The target is a bacterial PAS domain-containing protein.

Target sequence: MRQGPHDELPIDRLFEESSDPVYIIDPPRDRIVEANAAGCRMLEYTREELLATPISDIHPAELPQLQTFFDVALADGANWTIALSCRTKSGKFLPTELALYLLDTGKELYVVGLLRDRSEHRG

Starting minibinder: NEGPFGLSKEEQEELILMAAALMLLFEEAKEEDGDMSMEKFMKQVKKEKKEDPEAYKEKVREKMKELQ

Computed backbone of the complex, before any changes:
């Protein structure tokens, strides 16, 4: 029984090679614990740099709003906004669309974030 | 503080698998509904999780199995 175009879909192609910036976030610890290639390129950090950089340093001007945004995602399982922006390592501000989804491992709660650059986005 | 932090490789791989499953669910939703957006998908996830969190967990688990 052959159903789809892929009998085994490599996780790396869905996560690492996706054109969408994706981050796995530990909000209580203020840390990114994983990021795909697109996510690293968008913020202009290497993966090692991102994992060593507190999220508060990436969003210094919007930290209270970001904290509330994470809290809702942890409580409700998901959240979405276009009201936050991020600052790249070089200091460029990007208006973004950010979606968070709760990842519950049974021991601790994480979120996955999908981030989209809205620089040319006009509805 | 140097407290224990950092995930084992297995834990990181599990989190990546969960994230990939959600990304695949989003791709499938866009294929089925040409009007699907990130905002609409998030609203559906939030509603599903609030109304039946166990069914939502099973949906994600099934998608994770497809990726393995």

All structures and binding outcomes here are computed predictions, not measurements.

## Candidate 1: positions 12 and 20

For binding to the target, Q12→M with A20→S is predicted to be harmful. In the binder's first helix, M12 rests against target V33 and E34, which Q12 only grazed. S20 brings a hydroxyl near the target's nonpolar L14 and F15, a possible mismatch, although either mutation could be responsible.

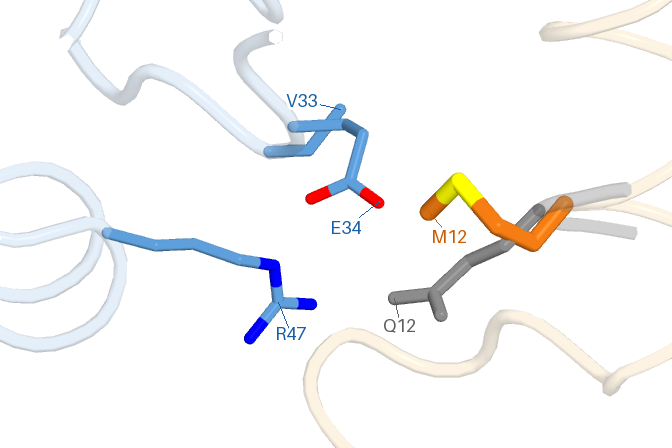
Q12→M near target V33, E34 and R47, with the old side chain gray, the new one orange and target residues blue. The close-ups each come from a single predicted structure, whose polar contacts are dashed; a bond that most other predictions lack is treated as absent in the text.

## Candidate 2: position 57

K57→L: a worse binder, by prediction. Neither side chain at this third-helix position holds a steady contact with the target, so the contacts do not explain the decline.

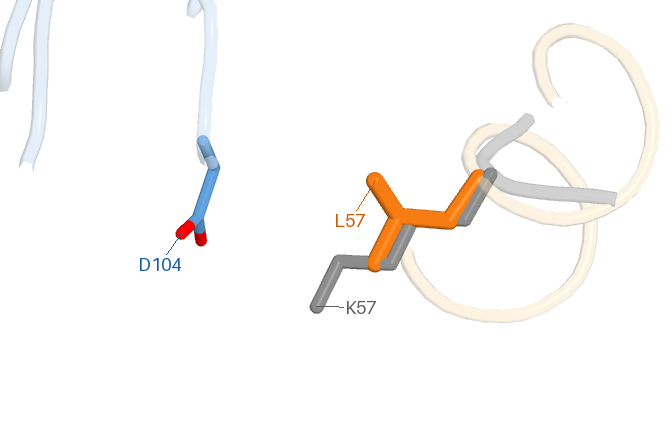
K57→L, shown with target D104.

## Candidate 3: position 39

Binding after E39→D is predicted to be far weaker. In the second helix, E39 lies against target W80, whereas the shorter D39 forms a salt bridge with target R47 in a shifted pose. Binder M23 also leaves target F15, and binder V45 leaves target Y101. The new charge pair apparently cannot repay the lost packing.

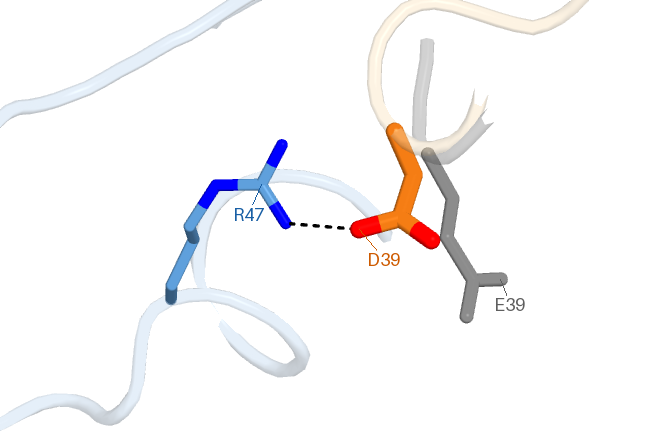
E39→D and target R47, with the old binder laid onto the new pose.

## Candidate 4: position 12

For binding to the target, Q12→R is predicted to be beneficial. Where glutamine barely reached, the long, positive arginine lies along target E34 and forms a salt bridge, despite the like charge of target R47 nearby. Binder M18 and F26 also gain contacts with target D104 and L114, so the benefit need not come from the bridge. This becomes the working design.

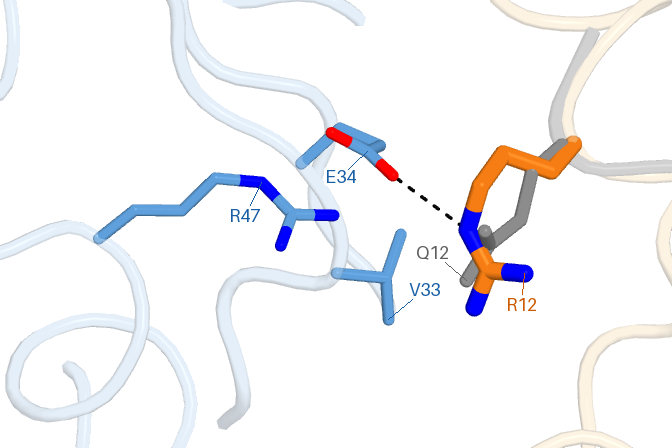
Q12→R beside target V33, E34 and R47.

## Candidate 5: positions 38 and 39

M38→L with E39→T: a much worse predicted binder. Binder M38 spreads across the target's sheet, touching E97, A99, L114 and R116. Branched L38 loses R116 and a backbone hydrogen bond to target Y101. T39 keeps target W80 and adds hydrogen bonds to E97, so the loss of flexible methionine seems the likelier cause.

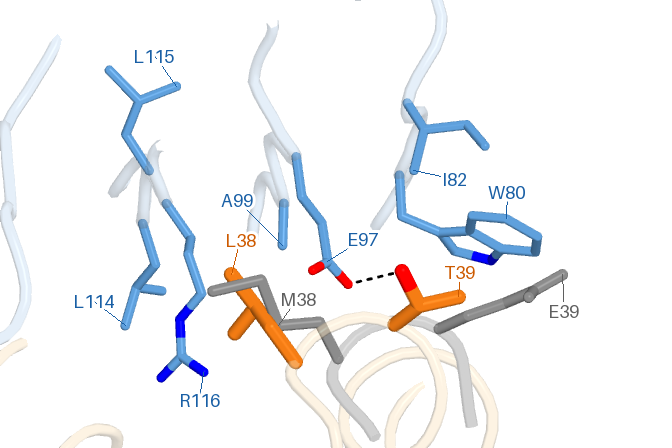
M38→L and E39→T among target W80, E97, A99, L114 and R116.

## Candidate 6: positions 15, 22 and 26

Binding after L15→E, L22→P and F26→W is predicted to be far weaker, and no reliable pose emerges. The original residues cover target I24, Y101, L103, Y110 and L114. Glutamate brings charge to a greasy patch, proline tends to break helices and tryptophan needs more room; any could contribute.

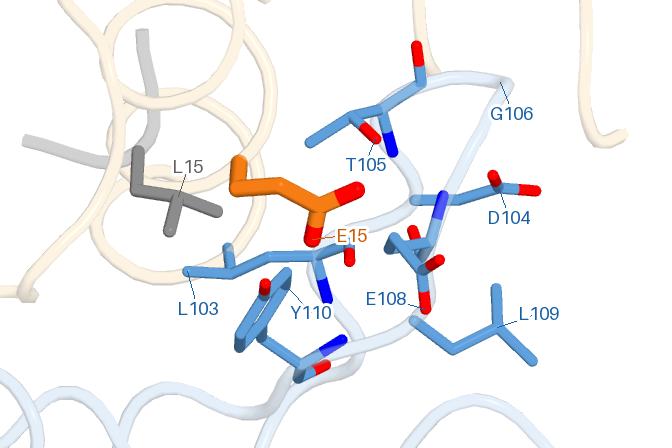
L15→E near target L103, T105 and Y110, with the variant laid onto the earlier design's pose.

## Candidate 7: position 12

For binding to the target, R12→G is predicted to be inconsequential. Glycine gives up both the packing and the salt bridge with target E34, which suggests that neither is essential. The working design retains R12.

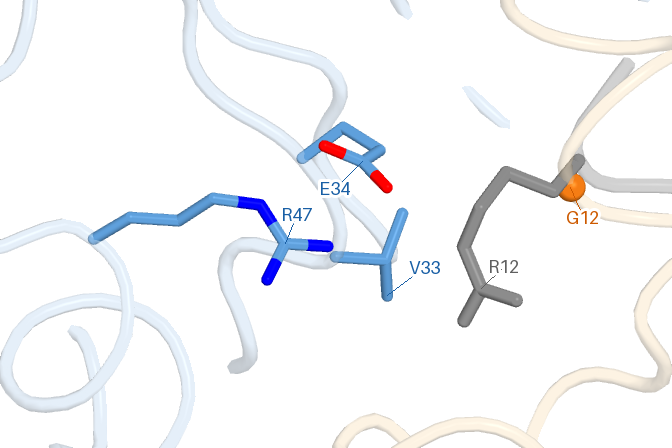
R12→G beside target V33, E34 and R47.

## Candidate 8: positions 15 and 46

L15→I with K46→L: a worse binder in the model. Isoleucine, which branches closer to the backbone, keeps target I24 and Y110 but misses L103 and T105. In the second helix, L46 still touches target D76 but cannot form lysine's salt bridge. Either loss could matter.

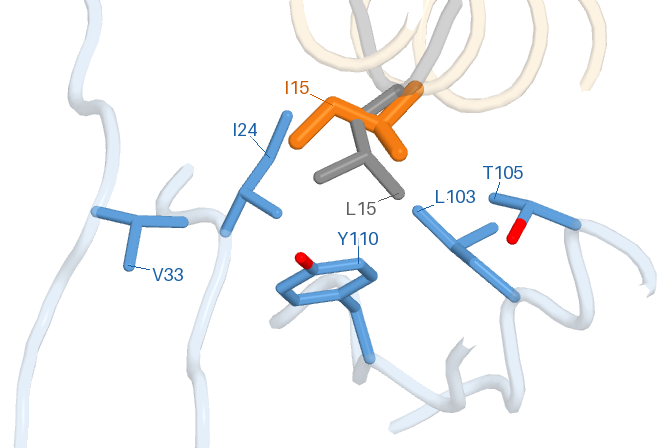
L15→I among target I24, L103, T105 and Y110.

## Candidate 9: positions 17 and 67

Binding after L17→Q and L67→F is expected to be weaker. Binder Q17 still meets target I11, but offers a polar amide to a hydrocarbon side chain. Near the binder's C-terminus, F67 keeps target I11 and loses L14. This patch may prefer leucine's chemistry and shape.

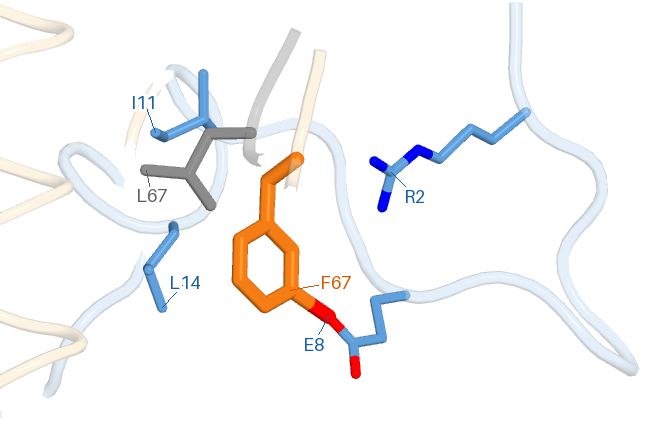
L67→F near target I11 and L14.

## Candidate 10: positions 5, 49 and 56

For binding to the target, the combination of F5→N, K49→L and Y56→F is predicted to be beneficial. In the binder's opening loop, N5 trades contacts with target R31 and L51 for a hydrogen bond to the backbone of V33. Binder L49 and F56 both newly reach target Y101, as does the unchanged V60. A nonpolar cluster around that ring plausibly helps, though no mutation is isolated. All three enter the working design.

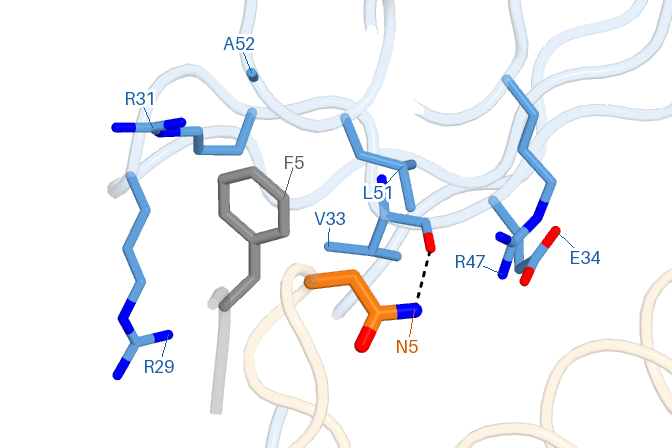
F5→N near target R31, V33 and L51.

## Candidate 11: position 39

E39→T: no predicted change in binding. Threonine preserves the contact with target W80 and the backbone hydrogen bond to E97, and adds another hydrogen bond there. Position 39 apparently needs no negative charge, and E39 stays. This also points toward M38→L as the problem in candidate 5, although the background differs.

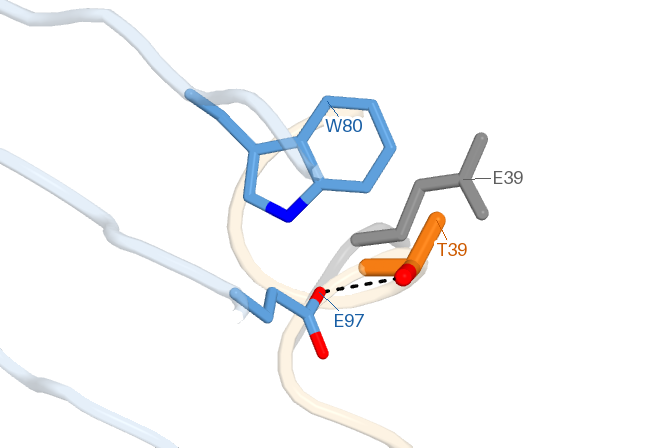
E39→T beside target W80 and E97.

## Candidate 12: positions 15, 19 and 67

Binding after L15→Y, A19→L and L67→E is predicted to be far weaker. Binder Y15 adds hydrogen bonds to target T105 and the L103 backbone, and L19 reaches target V22. However, E67 abandons target P10, I11 and L14, and binder M23 loses target F15. The larger residues may crowd the first helix, while the charge at 67 probably costs a nonpolar contact patch.

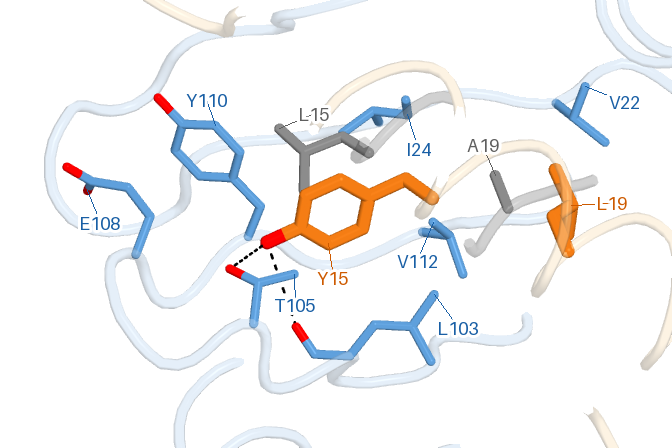
L15→Y and A19→L among target V22, I24, L103, T105, Y110 and V112.

## Candidate 13: positions 15 and 49

For binding to the target, L15→F with L49→K is predicted to be very harmful. Binder F15 touches the same target residues as leucine, but M23 again loses the target's F15, hinting that a ring at binder position 15 is too bulky. K49 hydrogen-bonds to the backbone of target L102 but brings charge beside Y101, which binder V60 no longer touches. The two effects cannot be separated.

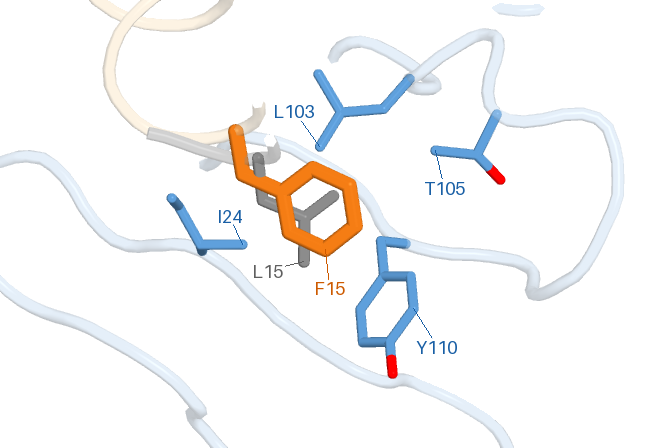
L15→F among target I24, L103, T105 and Y110.

## Candidate 14: positions 15, 46 and 56

L15→Q, K46→A and F56→E: a worse predicted binder. Polar Q15 loses target T105, small A46 no longer reaches target A78, and charged E56 only brushes target Y101. Each thins the packing, so the cost may be shared.

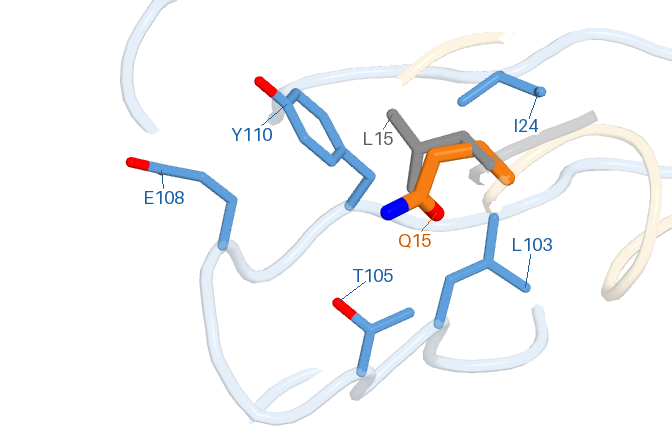
L15→Q among target I24, L103, T105 and Y110.

## Candidate 15: positions 22 and 27

Binding after L22→F and E27→M is predicted to be stronger. In the first helix, the F22 ring keeps target Y101 and extends to V112 and L114. M27 removes a negative charge near target D20 and settles against target L14. Fuller nonpolar coverage and less repulsion could both help, and the pair joins the working design.

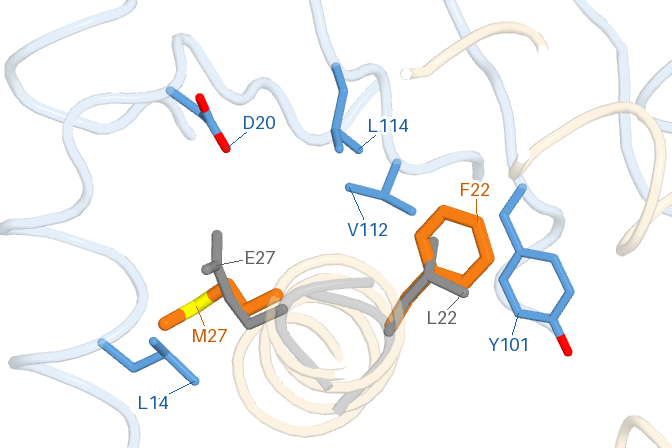
L22→F and E27→M with target L14, D20, Y101, V112 and L114.

## Candidate 16: position 42

For binding to the target, M42→I is predicted to make little difference. Isoleucine keeps target W80 and A99 and adds A78 and N79, while binder F22 loses target L114 and binder E39 its hydrogen bond to E97. These changes may cancel, and M42 stays.

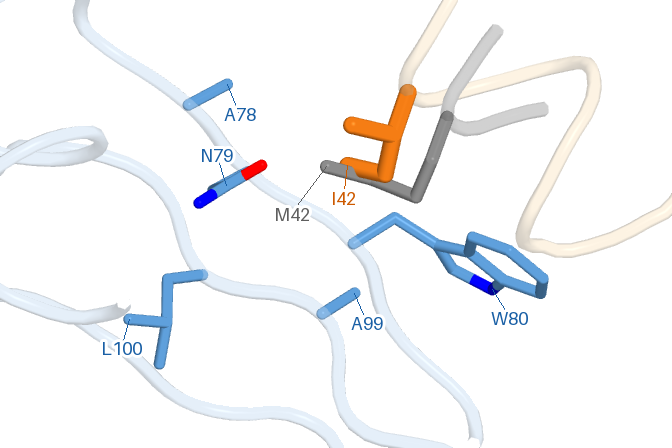
M42→I near target A78, N79, W80 and A99.

## Candidate 17: positions 2 and 5

E2→L with N5→F: essentially no change in predicted binding. Binder position 2 has no lasting target contact either way. F5 exchanges the hydrogen bond to target V33 for contact with R31, suggesting that candidate 10 owed more to positions 49 and 56. Neither mutation is kept.

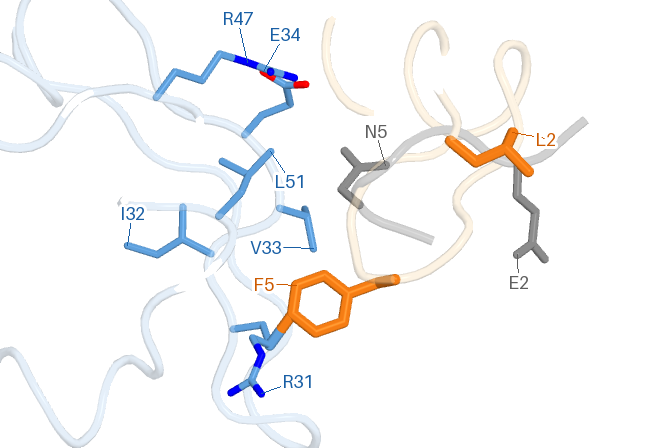
N5→F and E2→L, shown with target R31, V33 and L51.

## Candidate 18: positions 16, 22 and 26

Binding after I16→V, F22→Y and F26→N is predicted to be weaker. Shorter V16 keeps target F15 but loses E34. Y22 trades target L114 for L103, and the small, polar N26 scarcely reaches L114. Uncovering that leucine is a plausible cause, though the mutations are tested only together.

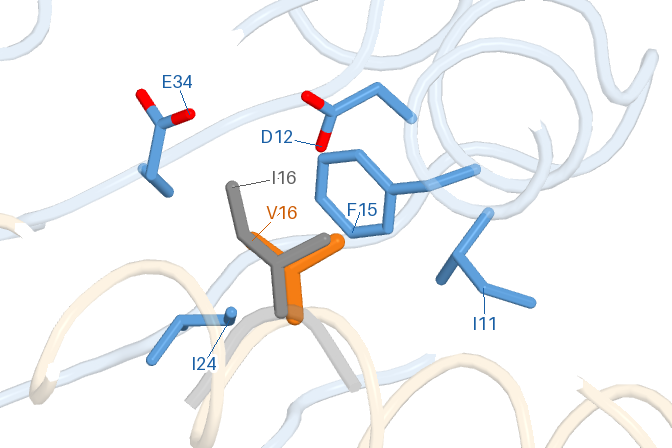
I16→V near target F15 and E34.

## What the target wants

The best design is candidate 15, carrying F5→N, Q12→R, L22→F, E27→M, K49→L and Y56→F. It has a confidently modelled interface and is predicted to bind far better than the starting design.

Final sequence: NEGPNGLSKEEREELILMAAAFMLLFMEAKEEDGDMSMEKFMKQVKKELKEDPEAFKEKVREKMKELQ

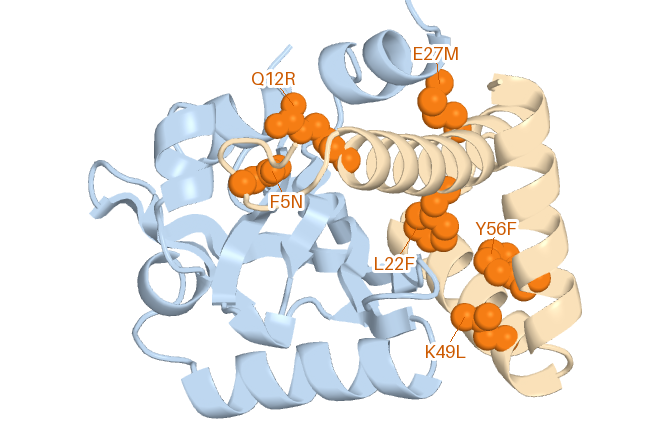
The final complex, with the target pale blue, the binder pale orange and side chains that differ from the start as orange spheres.

The predictions favor a largely nonpolar interface with well-fitted side chains. On the binder's first helix, they favor leucine at 15 against target I24, L103 and Y110, small alanines at 19 and 20, and phenylalanines at 22 and 26 over target L114. Binder L17, M23, M27 and L67 cover the target's I11, L14 and F15. Flexible M38 suits the target's sheet, binder positions 39 and 42 should stay against target W80, and nonpolar L49, F56 and V60 surround target Y101. Many of these preferences come from combined mutations and remain inferences.

Binder positions 5 and 12 appear more tolerant, and extra hydrogen bonds or salt bridges do not reliably improve predicted binding. The predictions argue against aspartate at binder position 39, leucine at 57, proline within the first helix, aromatic bulk at 15, and polar or charged replacements on the nonpolar face.